User: The target is a NIPSNAP domain-containing protein from a Saprospiraceae bacterium, possibly just one domain of it, and the binder is a nanobody.

Target: MYIARDTFHIQFGAFKNVLPGLRAAISQNLFPAAGTKILTDFTGESYRIIIEMQFNTLAEYENMLVNGMKDPAWQAWYEGFKPHVKSSNRELLKLIEM

Starting nanobody: QVQLQESGGGLVQAGGSLRLSCAASGNSLSKWIAGWYRQAPGKEREFVAGILEEFTMYADSVKGRFTISRDNAKNTVYLQMNSLKPEDTAVYYCAAFEPRKGLEYWGQGTQVTVSS

Modelled complex:
Amino acid sequence: MYIARDTFHIQFGAFKNVLPGLRAAISQNLFPAAGTKILTDFTGESYRIIIEMQFNTLAEYENMLVNGMKDPAWQAWYEGFKPHVKSSNRELLKLIEM
Amino acid sequence: QVQLQESGGGLVQAGGSLRLSCAASGNSLSKWIAGWYRQAPGKEREFVAGILEEFTMYADSVKGRFTISRDNAKNTVYLQMNSLKPEDTAVYYCAAFEPRKGLEYWGQGTQVTVSS
């Protein structure tokens, strides 16, 4: 099980612009990966939106990167989201089985 | 089961304006992603503008010049194109998506030609 974590640093004052877009993306299932979570900072560095998606295999993750980005619906949504983003980083994490 | 009909294309001088319309029939698009794509000769089709409920989306190349809007009562999506440039010359396609159902519809396209 893998977690892809995208951390988006949102432009100052742009949170009100981003939240409607995130709500819309969820309602349209634009993040179809299992266990998708959208988080914001509670403490620490402010103006973060964190999107976590779960994948069973690395192949599933690679397929999402290659084919997901070609989806016209996702592309349209992302064009409305990215202007509010100052910077972003991505981590791919492996879930430890306990 | 959804049909999309574009209108409002034509020939315009650089710096001019056009308003494109996309009338939908067969289903209400009020909750769908709707938008405009364009394809210039010898180039791949590219995203121009989109709307999902109140959330609007623009390609960088048109931001500040183009405005997308929707009239749900008329089931119609509009693209107001201002400050047109020769590089905006393309066939403009209306598109509508319902990703939850895997539905994707395209119009036939309308030609926009911007002369210098």

How does the starting design sit?

Advisor: All structures here, and every gain, loss or tie, are computed rather than measured. Numbering is sequential along each chain, not by an antibody scheme.

The nanobody covers a mostly helical surface. In CDR1, the K31 backbone hydrogen-bonds to target Q28, and I33 touches target L30 and A73. In CDR2, L52 meets target A24 and Q28, F55 lies against G21, W77 and G80, and M57 against A76, W77 and G80. In CDR3, F97 covers target P72 and A73, while P99 and R100 adjoin Q28. From the framework, Y37 hydrogen-bonds to the target's P72 backbone, F47 rests on A76 and E79, and D60 sits near the like-charged E79.

Each round mutates the best design so far, called the reference, and is compared with it.

User: Round 1 pairs I33→F with F55→E. Better, worse or a tie?

Advisor: Worse, by prediction. The variant cannot be placed reliably on the target. Glutamate may be a poor substitute for a ring against nonpolar target G21, W77 and G80, or phenylalanine may crowd target L30 and A73. The pair leaves the cause open.

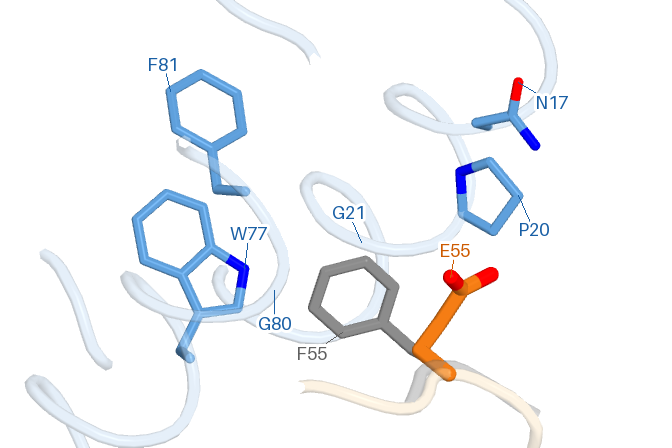
F55→E near target G21, W77 and G80, with the variant laid onto the earlier pose; the old side chain is gray, the new one orange and target residues blue. Dashes in these pictures mark polar contacts in a single prediction; only those that persist from model to model count as bonds in the text.

User: Where does Y58→N with F97→K stand relative to the reference?

Advisor: Predicted behind it, with no dependable binding pose. In the reference, CDR2's Y58 only grazes target E79, while F97 covers P72 and A73. A charge on that nonpolar patch is the likelier problem, though this round cannot isolate it.

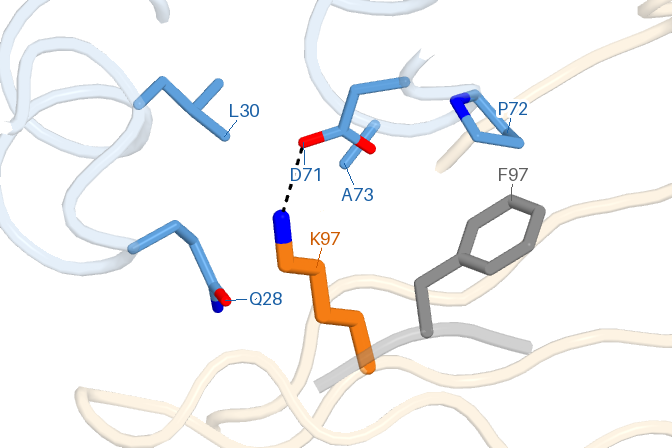
F97→K near target D71, P72 and A73.

User: Does F55→Y leave the target bound more firmly?

Advisor: No, less firmly in the prediction, and the pose becomes uncertain. The only addition is a hydroxyl, which perhaps finds no room or hydrogen-bond partner around target G21, W77 and G80.

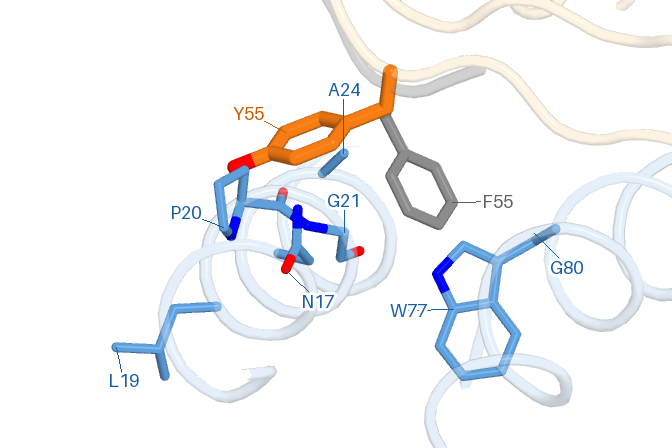
F55→Y near target G21, W77 and G80, with the variant laid onto the earlier pose.

User: With K31→T and F55→L, is the complex more or less stable?

Advisor: More stable, as modelled, so this becomes the reference. T31 keeps the bond to target Q28, which comes from the binder's backbone and needs no lysine. L55 rests on target P20 instead of G21, W77 and G80, and binder I33 loses touch with A73. These contacts do not clearly explain the gain, and neither mutation can take sole credit.

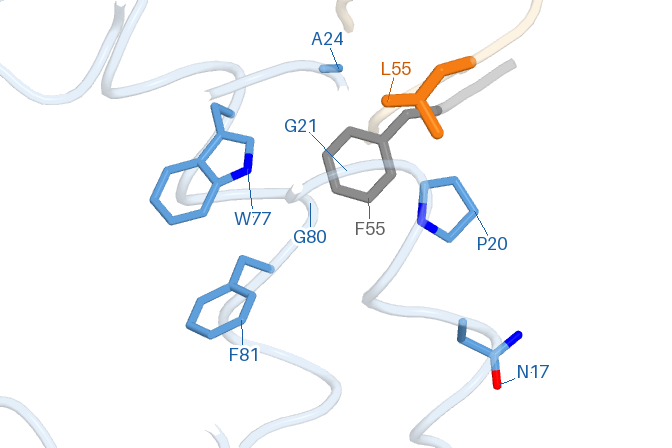
F55→L near target P20, G21 and W77.

User: Does the L55→Q variant hold the target more tightly?

Advisor: Seemingly not; its predicted grip loosens greatly, and no convincing pose emerges. Glutamine is close to leucine in size, so the likely trouble is a polar amide where hydrocarbon meets target P20.

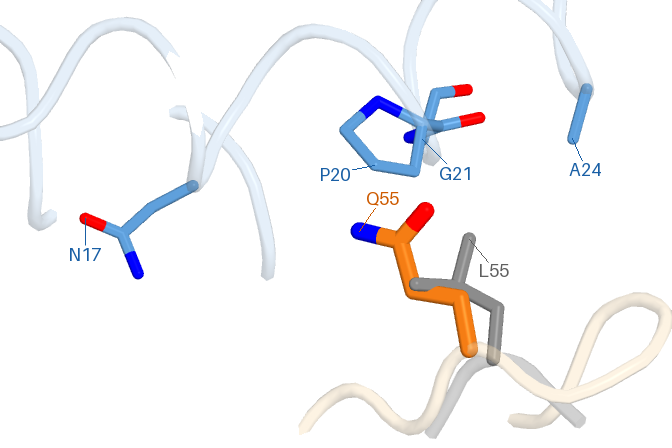
L55→Q near target P20, G21 and A24.

User: Does F97→Y weaken or strengthen the grip?

Advisor: It is predicted to weaken it sharply, leaving the placement unresolved. F97 fits against target P72 and A73, and burying a hydroxyl there may cost water contacts that nothing replaces.

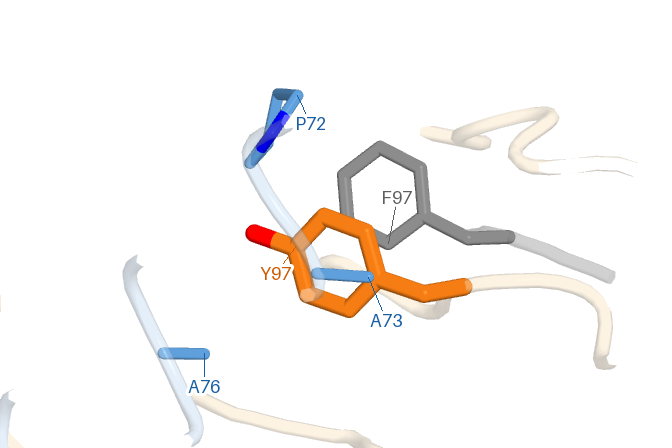
F97→Y near target P72, A73 and A76.

User: How would you tag L52→G: better, worse or tie?

Advisor: Far worse, as computed, with no trustworthy pose. Glycine removes the side chain that touches target A24 and Q28, which plausibly leaves a gap and makes CDR2 floppier.

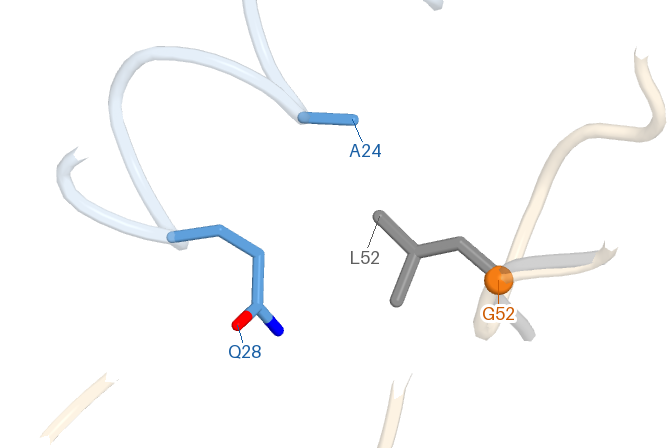
L52→G near target A24 and Q28, with the variant laid onto the earlier pose.

User: Where does L55→W stand?

Advisor: Ahead of the reference in predicted binding, and it is carried forward. Tryptophan keeps leucine's contact with target P20 and adds G21 and G80. Glycines leave a helix surface exposed, which probably suits a broad, flat, mostly nonpolar ring. Elsewhere, binder R100 gains a hydrogen bond to the target's S27 backbone, while I33 leaves L30.

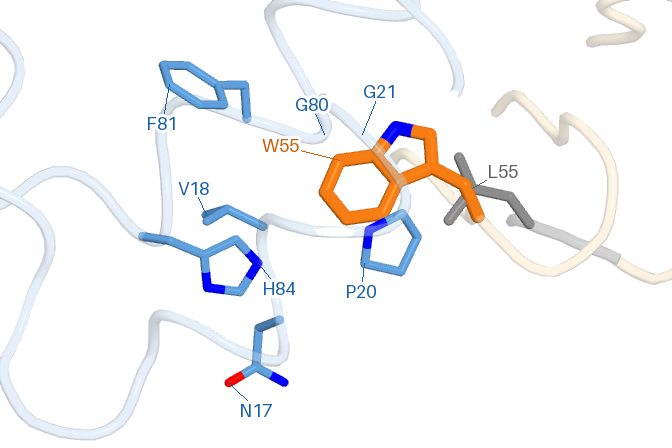
L55→W near target P20, G21 and G80.

User: Is the target bound more firmly with L52→P and E53→D?

Advisor: No, the prediction is much less firmly, and the binder finds no settled position. In the reference, L52 lies against target A24, while E53 has no lasting contact. Proline could both shorten that reach and distort CDR2, but the aspartate may also contribute.

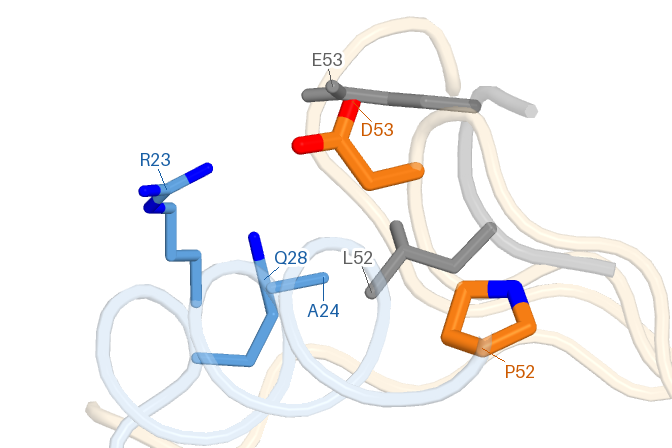
L52→P and E53→D near target R23, A24 and Q28.

User: If F97→W goes in, is the complex more or less stable?

Advisor: Much less stable by prediction, without a credible pose. Tryptophan is still aromatic, so the space over target P72 and A73 may simply be too tight for it, consistent with tyrosine's result.

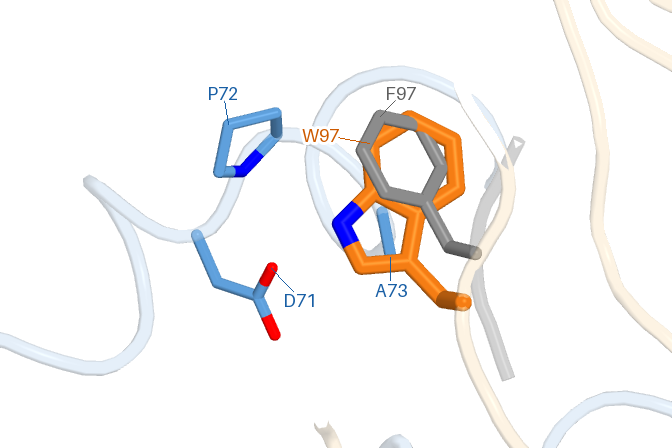
F97→W near target D71, P72 and A73.

User: Does P99→T hold on more tightly?

Advisor: Seemingly yes, in the model, and it becomes the reference. Proline only leans against target Q28 and L30. Threonine keeps the L30 contact and hydrogen-bonds to Q28, including its backbone. Proline has no backbone NH or polar side chain, so gaining hydrogen-bond donors plausibly helps.

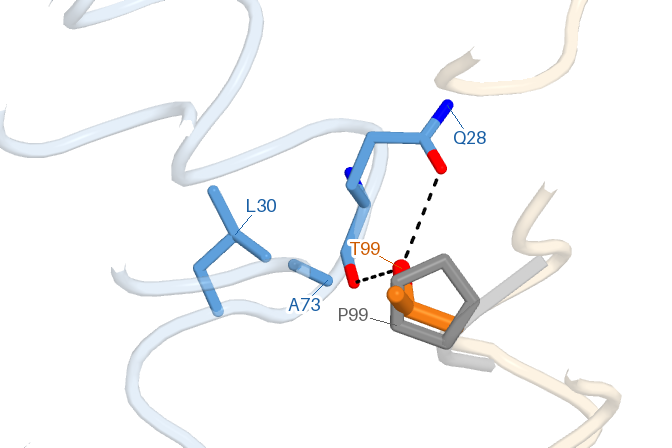
P99→T near target Q28, L30 and A73.

User: Does I33→L weaken or strengthen the grip?

Advisor: Neither; the predicted grip is essentially unchanged, so I33 stays. In the current reference it touches target Q28, whereas leucine reaches A73 and A76. One modest contact patch appears to be traded for another.

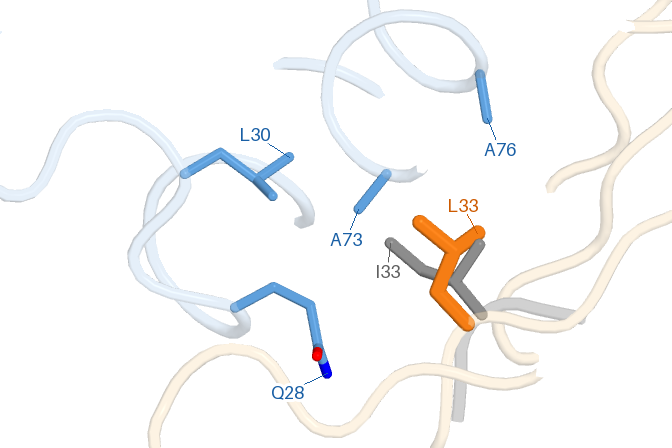
I33→L near target Q28, A73 and A76.

User: Is G102→R better, worse or a tie?

Advisor: Far worse, by prediction. This CDR3 glycine has no steady contact with the target. Arginine only brushes target P32 and D71, and a salt bridge that the reference makes between binder D60 and target K82 disappears. The loop may need glycine's flexibility or small size.

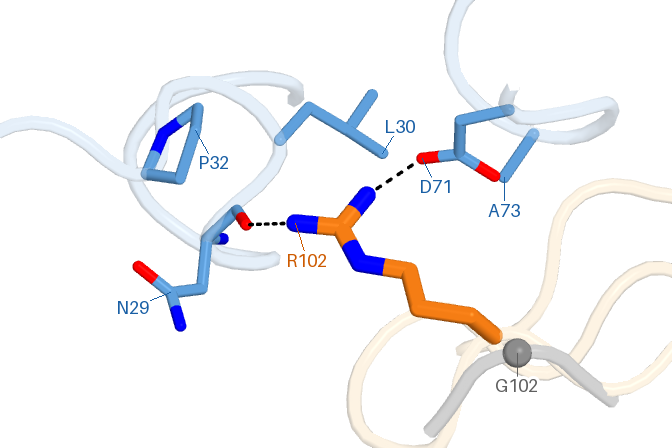
G102→R near target P32 and D71, with the old binder laid onto the new pose.

User: Where does I33→L with K101→R stand?

Advisor: Level with the reference, as computed, so neither is kept. L33 again swaps target Q28 for A73 and A76. CDR3 position 101 stays clear of the target with either positive residue, which fits the lack of change.

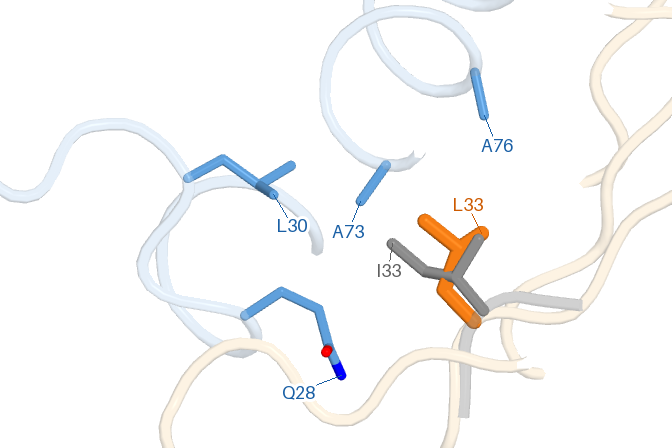
I33→L near target Q28, L30, A73 and A76.

User: Do R100→N and E104→V leave the target bound more firmly?

Advisor: No, far less firmly in the model. R100 lies against target S27 and Q28 and bonds to the S27 backbone, whereas the shorter asparagine only skims Q28, N29 and D71. V104, also in CDR3, removes a like-charge pairing with target D71 and touches P72.

The pose shifts as well: binder I33 moves from target Q28 to A73, A76 and W77, and Y37 loses its hydrogen bond and contact with P72. The lost bonds may outweigh the charge relief, though neither mutation is tested alone.

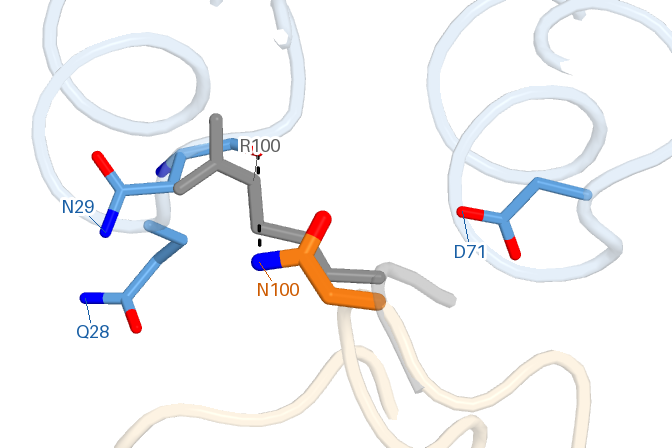
R100→N near target Q28, N29 and D71, with the old binder laid onto the new pose.

User: With A34→V and T99→G, is the complex more or less stable?

Advisor: Predicted more stable, making this the reference. CDR1 position 34 has no steady target contact before or after. G99 bonds to target Q28 through its backbone but gives up threonine's other contacts, and binder L52 and R100 lose touch with Q28. The contacts do not explain the gain; glycine might relax the loop, or valine might firm up the nanobody's core.

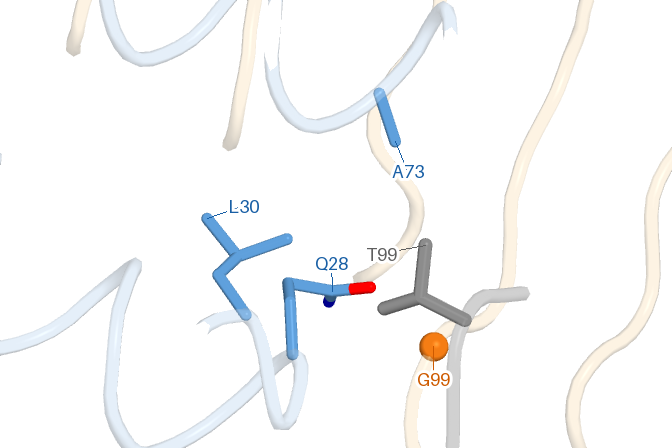
T99→G near target Q28, L30 and A73.

User: Does L52→I with F97→D hold more tightly?

Advisor: Seemingly not; the predicted grip is far looser and the pose unreliable. Aspartate replaces the ring over target P72 and A73 with a negative charge near D71, a likely penalty. Isoleucine's different branching might also fit target A24 poorly, but its effect cannot be separated.

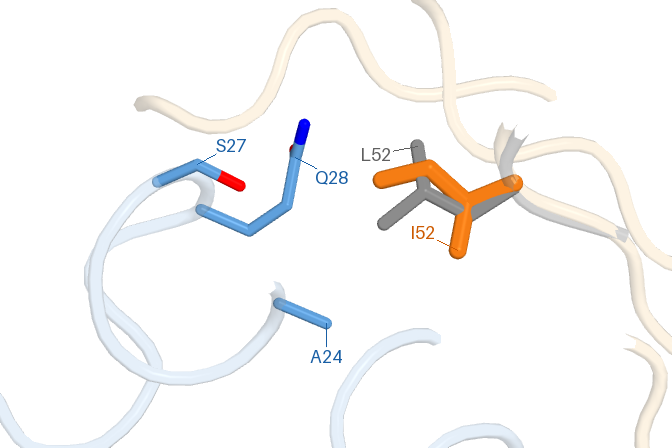
L52→I near target A24, S27 and Q28, with the variant laid onto the earlier pose.

User: Which design is best overall?

Advisor: The one from round 16, carrying K31→T, A34→V, F55→W and P99→G relative to the start. It is predicted to bind far better than the starting nanobody, with a confidently modelled interface.

Final nanobody: QVQLQESGGGLVQAGGSLRLSCAASGNSLSTWIVGWYRQAPGKEREFVAGILEEWTMYADSVKGRFTISRDNAKNTVYLQMNSLKPEDTAVYYCAAFEGRKGLEYWGQGTQVTVSS

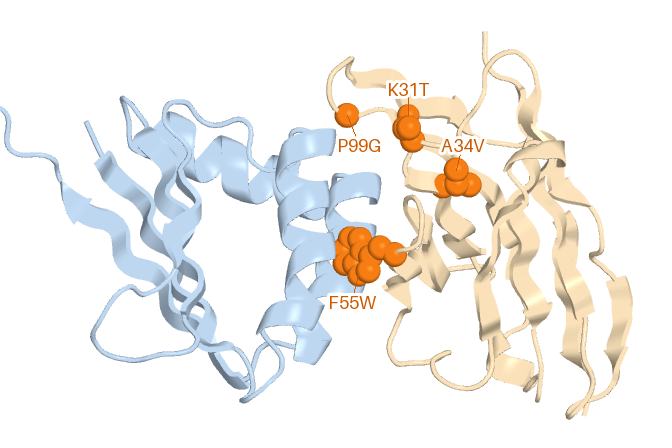
The whole final complex, with the target pale blue, the binder pale orange and side chains that differ from the start as orange spheres.

User: What does this target want from a binder?

Advisor: The predictions favor well-fitted nonpolar side chains against its helices. At binder position 55, tryptophan does best, spanning target P20, G21, A24, W77 and G80 in the final design. Position 97 favors phenylalanine over target P72 and A73, and position 52 leucine against A24. Position 33 accepts isoleucine or leucine. Binder Y37, F47, M57 and W106 complete the contact along target P72 to G80, though none is varied.

The favored polar contacts are hydrogen bonds from the binder's backbone at 31 and 99 to target Q28, from R100 to the target backbone at I26 and S27, and from Y37 to the P72 backbone, plus the salt bridge from D60 to target K82. Glycine or threonine is preferred to proline at 99.

The predictions argue against polar-tipped side chains at 55, larger rings at 97, glycine at 52 and arginine at 102. Charges at 55 or 97, proline at 52 and shortening R100 also look risky, although those appear only alongside other mutations.